Mutating a nanobody against holo-[acyl-carrier-protein] synthase

A protein surface that mixes exposed hydrophobic side chains with charged ones poses two problems at once. A binder has to cover the greasy groups closely, and it has to offer a partner to each polar group that it cuts off from water. The site considered here, on holo-[acyl-carrier-protein] synthase from Veillonellaceae, is such a surface, with methionines and aromatic rings lying near acidic residues and an arginine.

The target sequence is: MRCGIDIVQISRIEDMSMNHEKSLSRFFTEREIMYCRQRVRGQYASLAGIFAAKEAFFKALGTGFRKGKWTEVEIDHTDMGAPFFVFYGYYNQTAMALSGYMPALSISHDGDYAVAQVVWEIS

The starting nanobody is: EVQLVESGGGLVQPGRSLTLSCAASGFTVSDYNMGWYRQAPGKQRELVAAIYRGEIYYADSVKGRFTISRDNAKNSIYLQMNSLRPEDTALYYCAANNPRVDRRFYWGQGTQVTVSS

Structure prediction before any mutation:
Amino acid sequence: MRCGIDIVQISRIEDMSMNHEKSLSRFFTEREIMYCRQRVRGQYASLAGIFAAKEAFFKALGTGFRKGKWTEVEIDHTDMGAPFFVFYGYYNQTAMALSGYMPALSISHDGDYAVAQVVWEIS
Amino acid sequence: EVQLVESGGGLVQPGRSLTLSCAASGFTVSDYNMGWYRQAPGKQRELVAAIYRGEIYYADSVKGRFTISRDNAKNSIYLQMNSLRPEDTALYYCAANNPRVDRRFYWGQGTQVTVSS
Repeated sequence: MRCGIDIVQISRIEDMSMNHEKSLSRFFTEREIMYCRQRVRGQYASLAGIFAAKEAFFKALGTGFRKGKWTEVEIDHTDMGAPFFVFYGYYNQTAMALSGYMPALSISHDGDYAVAQVVWEIS
Repeated sequence: EVQLVESGGGLVQPGRSLTLSCAASGFTVSDYNMGWYRQAPGKQRELVAAIYRGEIYYADSVKGRFTISRDNAKNSIYLQMNSLRPEDTALYYCAANNPRVDRRFYWGQGTQVTVSS
């Protein structure tokens, strides 16, 4: 069993979005950006939660970010809004080598902070 | 129950083409992250190609030569392999996952591709 947790300041993500738009596309997929923008008043909280989820995953992985792209780790949501991981490329291969299961993910936010937790069965 | 059945492997000469098929049952392929993986003797299993929501990924070693496709009517995915090389020799696996349903990865038993003179 592995875990990872990360806390991200929402205003930091807002600054990135407003002042460094190219940096936004380095960390977020088009679908993640579109999902967050649909939440007019909550878009930066949602982006911060997604960022925290990717950081929490890299902590649970145990190596941090090494190869590939941040956009190879994507957060998607069920119809009820529950977050889950979708992996591409290097991180799809890496996750599959460690486990027969996708990592479990939870995201929450309050005030100027978003938090994400990853819990993961390692086979 | 989820099942994945690969077919279409065989012995081929370098430079020739081969099409792999993966028939899925127990789920709808358009709802899943679907991929082709391969494992050569003495090497780790590697991702070759993947398709999800119309986005397609290829490993650098096969880009431009291999094409993944999906046929929703037959609930199948395919791997068209052109300009085959000896280093493409491997056991090829179909794989699927959908975290909306459960967190498990699903695998077929594999189909052997051998490229040699």

None of these binders has been made or tested, so every structure and every effect on binding is a prediction. Residues are numbered sequentially along each chain, without an antibody numbering scheme.

In the starting model, the nanobody's CDR2 loop meets target R31, D76, V86, Y88 and G89. Its CDR3 loop lies across target F84 and pairs backbone to backbone with target G100 and M102, while framework residues rest against the helix carrying target N92 and M96. Each mutant is compared with the baseline, the best design up to that point.

The first mutant changes Y to F at position 52, in CDR2, and is predicted to improve binding. Both rings lie against target V86 and Y88, so the hydroxyl appears dispensable at this largely hydrophobic spot. Nearby, binder R53 gains a salt bridge to target E74 and binder E55 meets target Y88, although binder Y37 loses a hydrogen bond to target N92. The benefit may come from these adjustments around the ring. F52 enters the baseline.

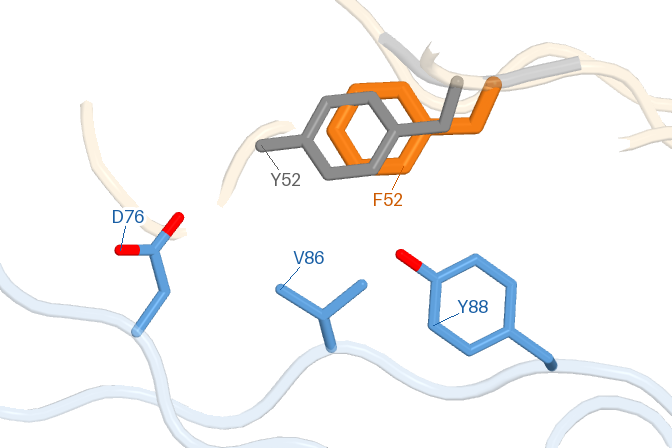
Y to F at position 52, with the old side chain in gray, the new one in orange, and target D76, V86 and Y88 in blue. Only one of the repeated predictions is pictured each time, with dashes for its possible hydrogen bonds; the text goes by what most predictions agree on, which may be fewer bonds.

Changing R to T at position 100, in CDR3, is predicted to be strongly deleterious. The arginine forms salt bridges with target D76 and D79, hydrogen bonds to the backbone of target H77, and rests on target T78 and F84. With threonine, the nanobody cannot be placed reliably. A short, uncharged side chain presumably cannot replace that network, and R100 stays.

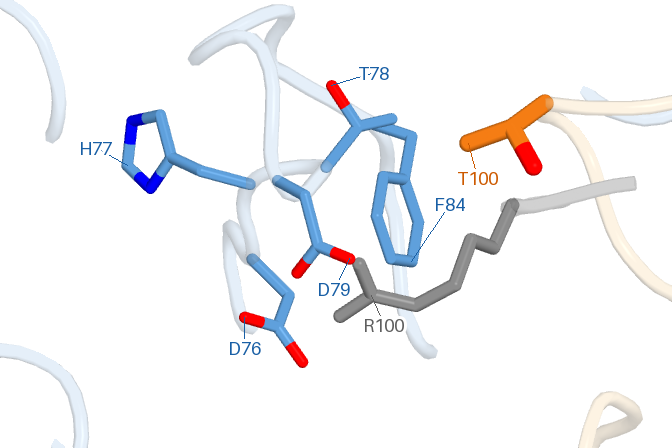
R to T at position 100, shown with target D76, H77, T78, D79 and F84.

With F to I at position 105, also in CDR3, the modelled interface improves greatly. Phenylalanine touches target M96, G100 and M102 and makes a backbone hydrogen bond with G100. Isoleucine keeps all of this and adds target Y101, while binder N97 comes into contact with target M102. The smaller, branched side chain may fit more easily among the methionines and let the loop settle. I105 is carried forward.

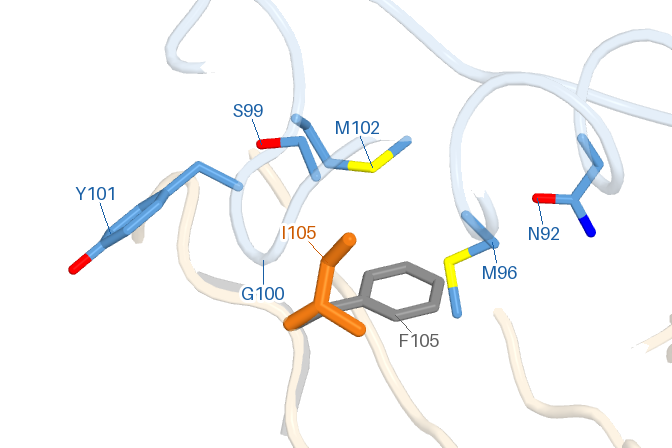
F to I at position 105, among target M96, G100, Y101 and M102.

The next mutant combines E to Q at position 55, in CDR2, with R to Y at position 100, and is expected to reduce affinity sharply. Residue 55 moves from target Y88 to target R31. The tyrosine touches target T78 and A82 but lacks the arginine's bonds to target D76 and H77, and binder N33 loses its hydrogen bond to the backbone of target F87. Losing R100 is a plausible cause, given the threonine result, but the two effects cannot be separated. Neither mutation is kept.

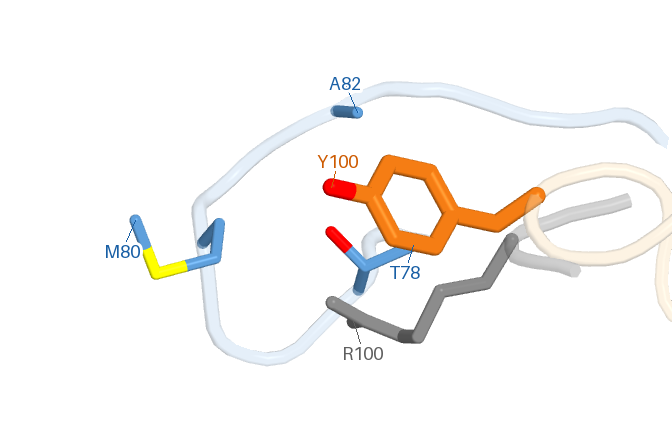
R to Y at position 100 beside target T78, M80 and A82, with the previous binder superimposed on the new pose.

In CDR1, N to Y at position 33 is predicted to impair binding. Asparagine hydrogen bonds to the backbone of target F87, whereas tyrosine contacts and hydrogen bonds to target N92. Binder E55 also leaves target Y88. The larger side chain finds a new partner, but the exchange seems to be a poor one, and the baseline retains N33.

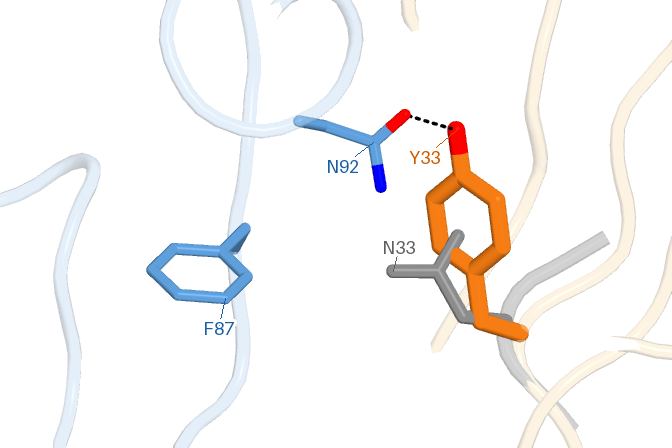
N to Y at position 33, shown with target F87 and N92.

R to K at position 53, in CDR2, is predicted to destabilize the complex severely. Although it lies against the like-charged target R31, the arginine forms salt bridges to both target E74 and D76. The lysine mutant yields no dependable pose. Positive charge alone therefore seems insufficient, perhaps because arginine's broad guanidinium group spans two carboxylates better than a single amine can. R53 stays.

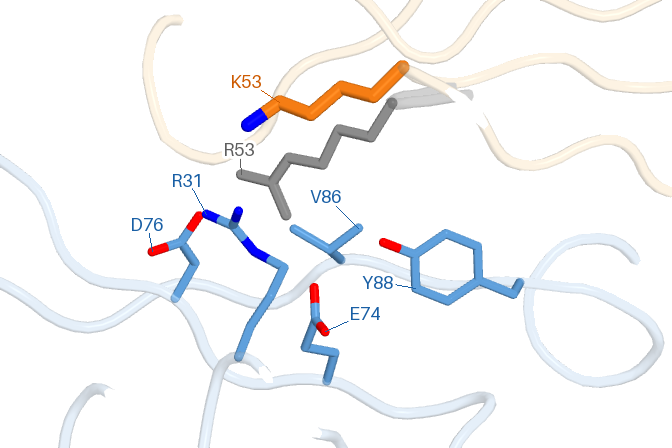
R to K at position 53, with the mutant laid onto the earlier pose near target R31, E74, D76, V86 and Y88.

Y to T at position 57, further along CDR2, is predicted to be neutral. Tyrosine rests on target G89 and threonine only grazes it, which suggests that this ring contact contributes little. The baseline is unchanged.

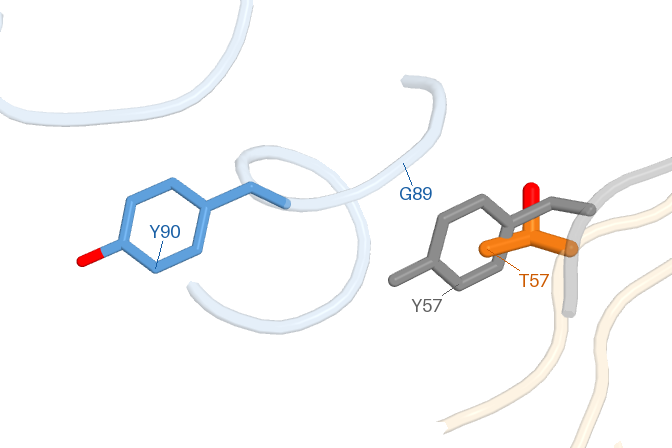
Y to T at position 57, beside target G89 and Y90.

Pairing F to A at position 52 with P to A at position 99, in CDR3, is predicted to be beneficial. A52 keeps contact with target Y88 but gives up target V86, and A99 touches target F84 and M102 just as proline does. Binder R53 now lies against target V86 and Y88, possibly using room vacated by the ring. The backbone of binder L47 gains a hydrogen bond to target Q93, while binder N33 loses its bond to target F87. Neither mutation can be credited alone, and both join the baseline.

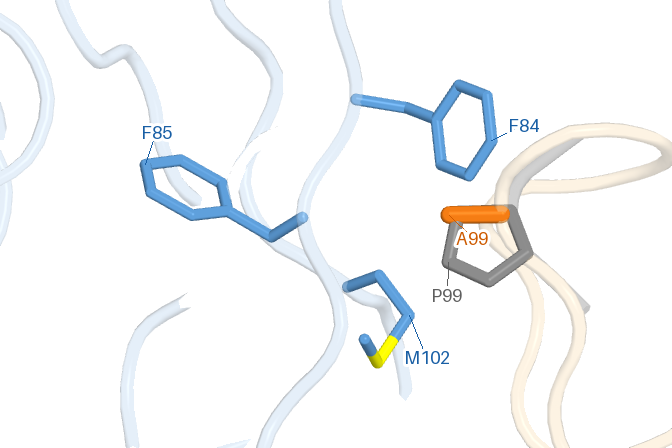
P to A at position 99, shown with target F84, F85 and M102.

When E to D at position 55 accompanies I to F at position 105, the modelled interface deteriorates markedly. The shorter aspartate scarcely reaches target Y88, which binder R53 also leaves. Phenylalanine keeps the isoleucine's contacts and adds target S99, but binder N97 loses target M102. The earlier comparison at position 105 points to the ring as a likely contributor, leaving the aspartate's share unknown. Both mutations are discarded.

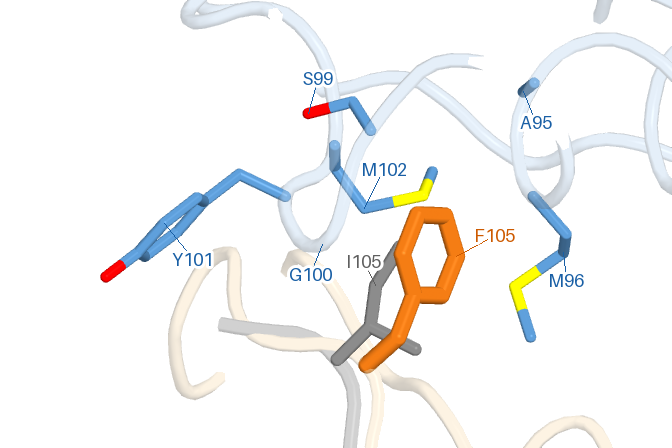
I to F at position 105, among target M96, S99, G100, Y101 and M102.

A mutant carrying R to K at position 53 and A to V at position 99 is predicted to impair binding severely. No reliable pose emerges to show what becomes of the arginine's salt bridges to target E74 and D76, or of the alanine's contacts with target F84 and M102. Lysine alone has a similar effect in an earlier baseline, so this says little about valine. The baseline stands.

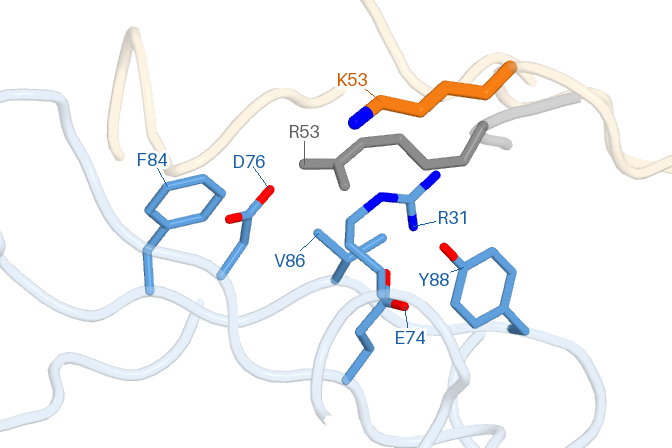
R to K at position 53, with the mutant placed on the earlier pose near target R31, E74, D76, F84, V86 and Y88.

Y to G at position 57 together with A to V at position 95, at the base of CDR3, is expected to reduce affinity. Binder Y57 touches target G89 and binder A95 just brushes target M96, but neither replacement holds a steady contact. Binder Y37 gains a hydrogen bond to the backbone of target N92, while binder L47 loses that residue and binder R100 loses its salt bridge to target D76. Glycine's flexibility or valine's bulk could be disturbing the loops, and neither is adopted.

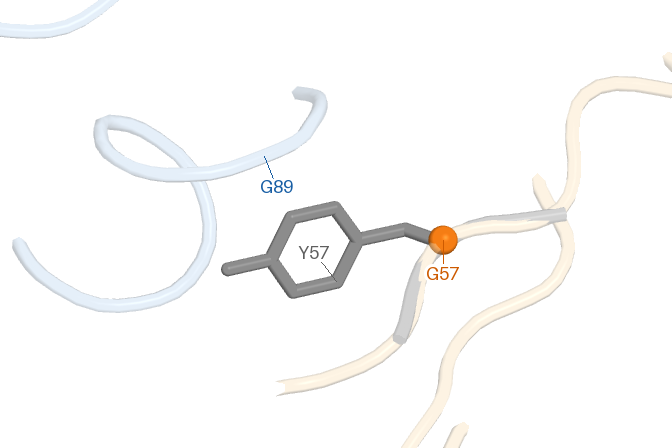
Y to G at position 57, next to target G89.

A to I at position 99 is predicted to be highly deleterious. Both side chains contact target F84 and M102. Elsewhere, binder R103 gains contact with target M102 and binder E55 loses target Y88. These small differences do not explain so large an effect, though a bulky, beta-branched residue may crowd the spot or strain the loop. A99 remains.

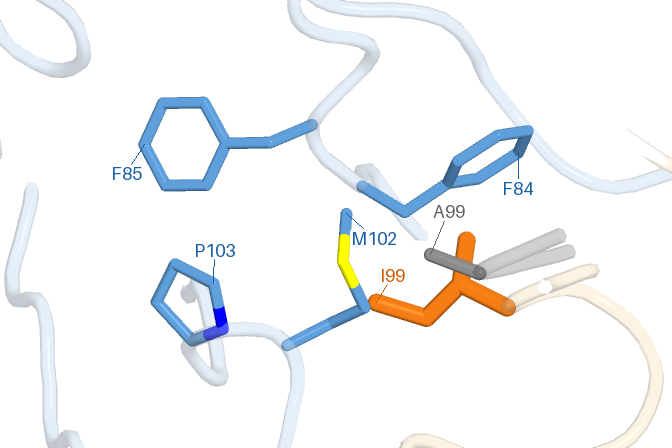
A to I at position 99, shown with target F84, F85, M102 and P103.

R to K at position 104, in CDR3, is expected to leave affinity about the same. Either residue lies against target Y101, and binder R103 again picks up target M102. R104 has no salt bridge to the target, so lysine's long side chain can probably do the same job. The baseline keeps arginine.

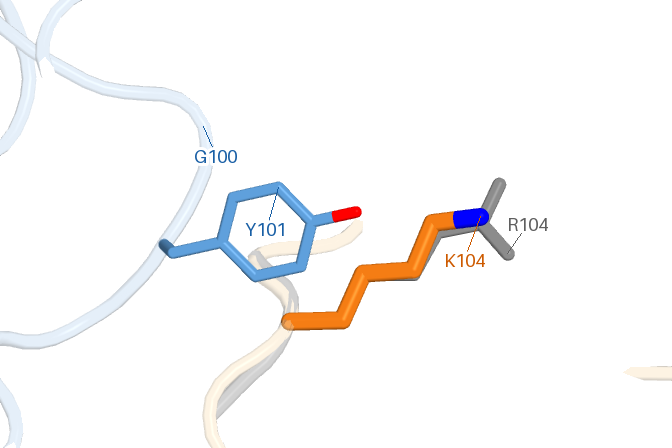
R to K at position 104, beside target G100 and Y101.

On its own, I to F at position 105 is predicted to destabilize the complex substantially. The ring retains the isoleucine's partners and also reaches target A95 and S99. Binder N97 once more loses target M102, while binder R103 gains contact with it. Touching more residues need not mean fitting better, and the ring may be disrupting the packing around it. I105 stays.

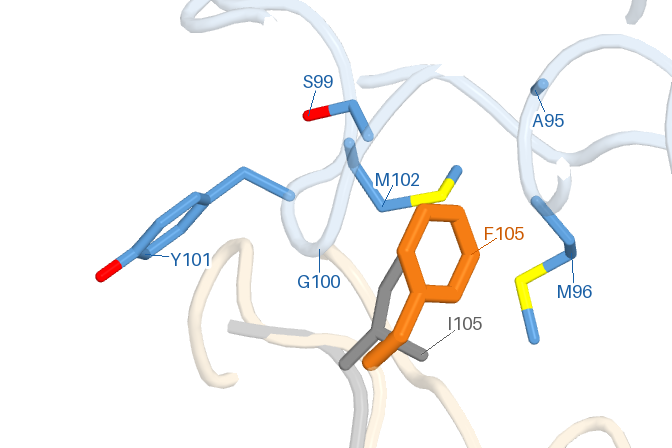
I to F at position 105, surrounded by target A95, M96, S99, G100, Y101 and M102.

With R to L at position 53, the modelled interface deteriorates greatly. Leucine cannot form the salt bridges to target E74 and D76, and it holds no lasting contact at all. The nanobody shifts, with binder L47 losing its contact with target N92 and its hydrogen bond to target Q93 as new contacts form along that helix. Any relief from repulsion by target R31 appears too small to compensate, and the mutation is rejected.

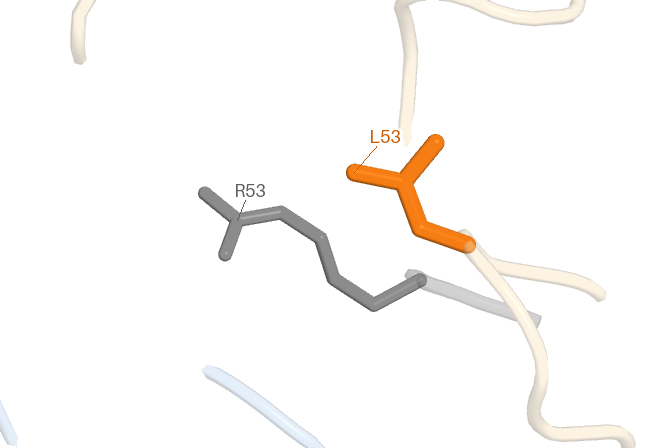
R to L at position 53, with the previous binder superimposed on the mutant's pose.

Combining Y to L at position 57 with N to L at position 97, in CDR3, is predicted to be strongly deleterious. L57 only skims target G89, while L97 adds target M96 to the asparagine's contact with target M102. However, binder L47 no longer rests on target N92 and Q93, and binder R53 loses its salt bridge to target E74. The new hydrophobic contact may come at the expense of the overall seating, but neither mutation is isolated here. Neither is kept.

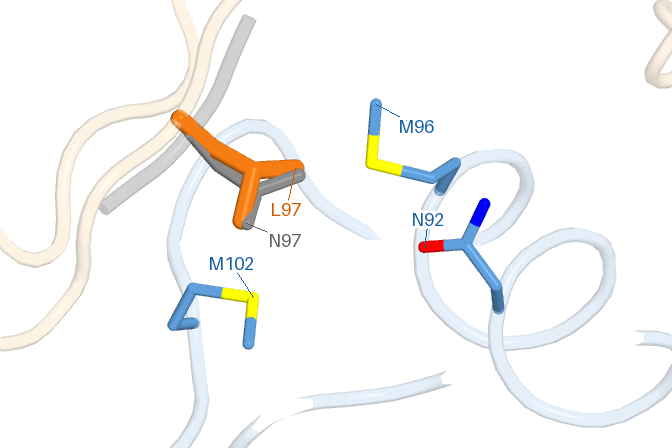
N to L at position 97, shown with target N92, M96 and M102.

The best design carries Y to A at position 52, P to A at position 99 and F to I at position 105. It is predicted to bind far better than the starting nanobody, and its interface is modelled with confidence.

Its sequence is: EVQLVESGGGLVQPGRSLTLSCAASGFTVSDYNMGWYRQAPGKQRELVAAIARGEIYYADSVKGRFTISRDNAKNSIYLQMNSLRPEDTALYYCAANNARVDRRIYWGQGTQVTVSS

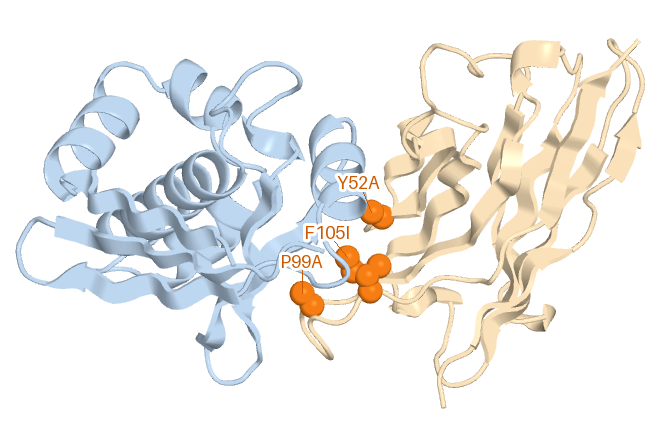
The whole final complex, with the target in pale blue, the binder in pale orange, and the side chains that differ from the start as orange spheres.

At the acidic part of this site, the predictions favor two binder arginines: R53 bridging target E74 and D76, and R100 engaging target D76 and the backbone of target H77. Every mutant that replaces either is predicted to bind far worse, even with lysine at position 53. The favored design also retains the backbone pairing of CDR3 with target G100 and M102, the salt bridge from binder R103 to target E121, and framework Y37, L47 and W107 against the target helix, although these four residues are never mutated.

At the hydrophobic part, the predictions favor modest size: isoleucine at binder position 105 against target M96 and M102, and alanines at positions 52 and 99, which are supported as a pair. They argue against phenylalanine at 105, isoleucine at 99 and tyrosine at 33, while threonine at 57 and lysine at 104 are tolerated without gain. In these models, the target is best served by a binder that keeps both arginine anchors and covers the hydrophobic surface without excess bulk.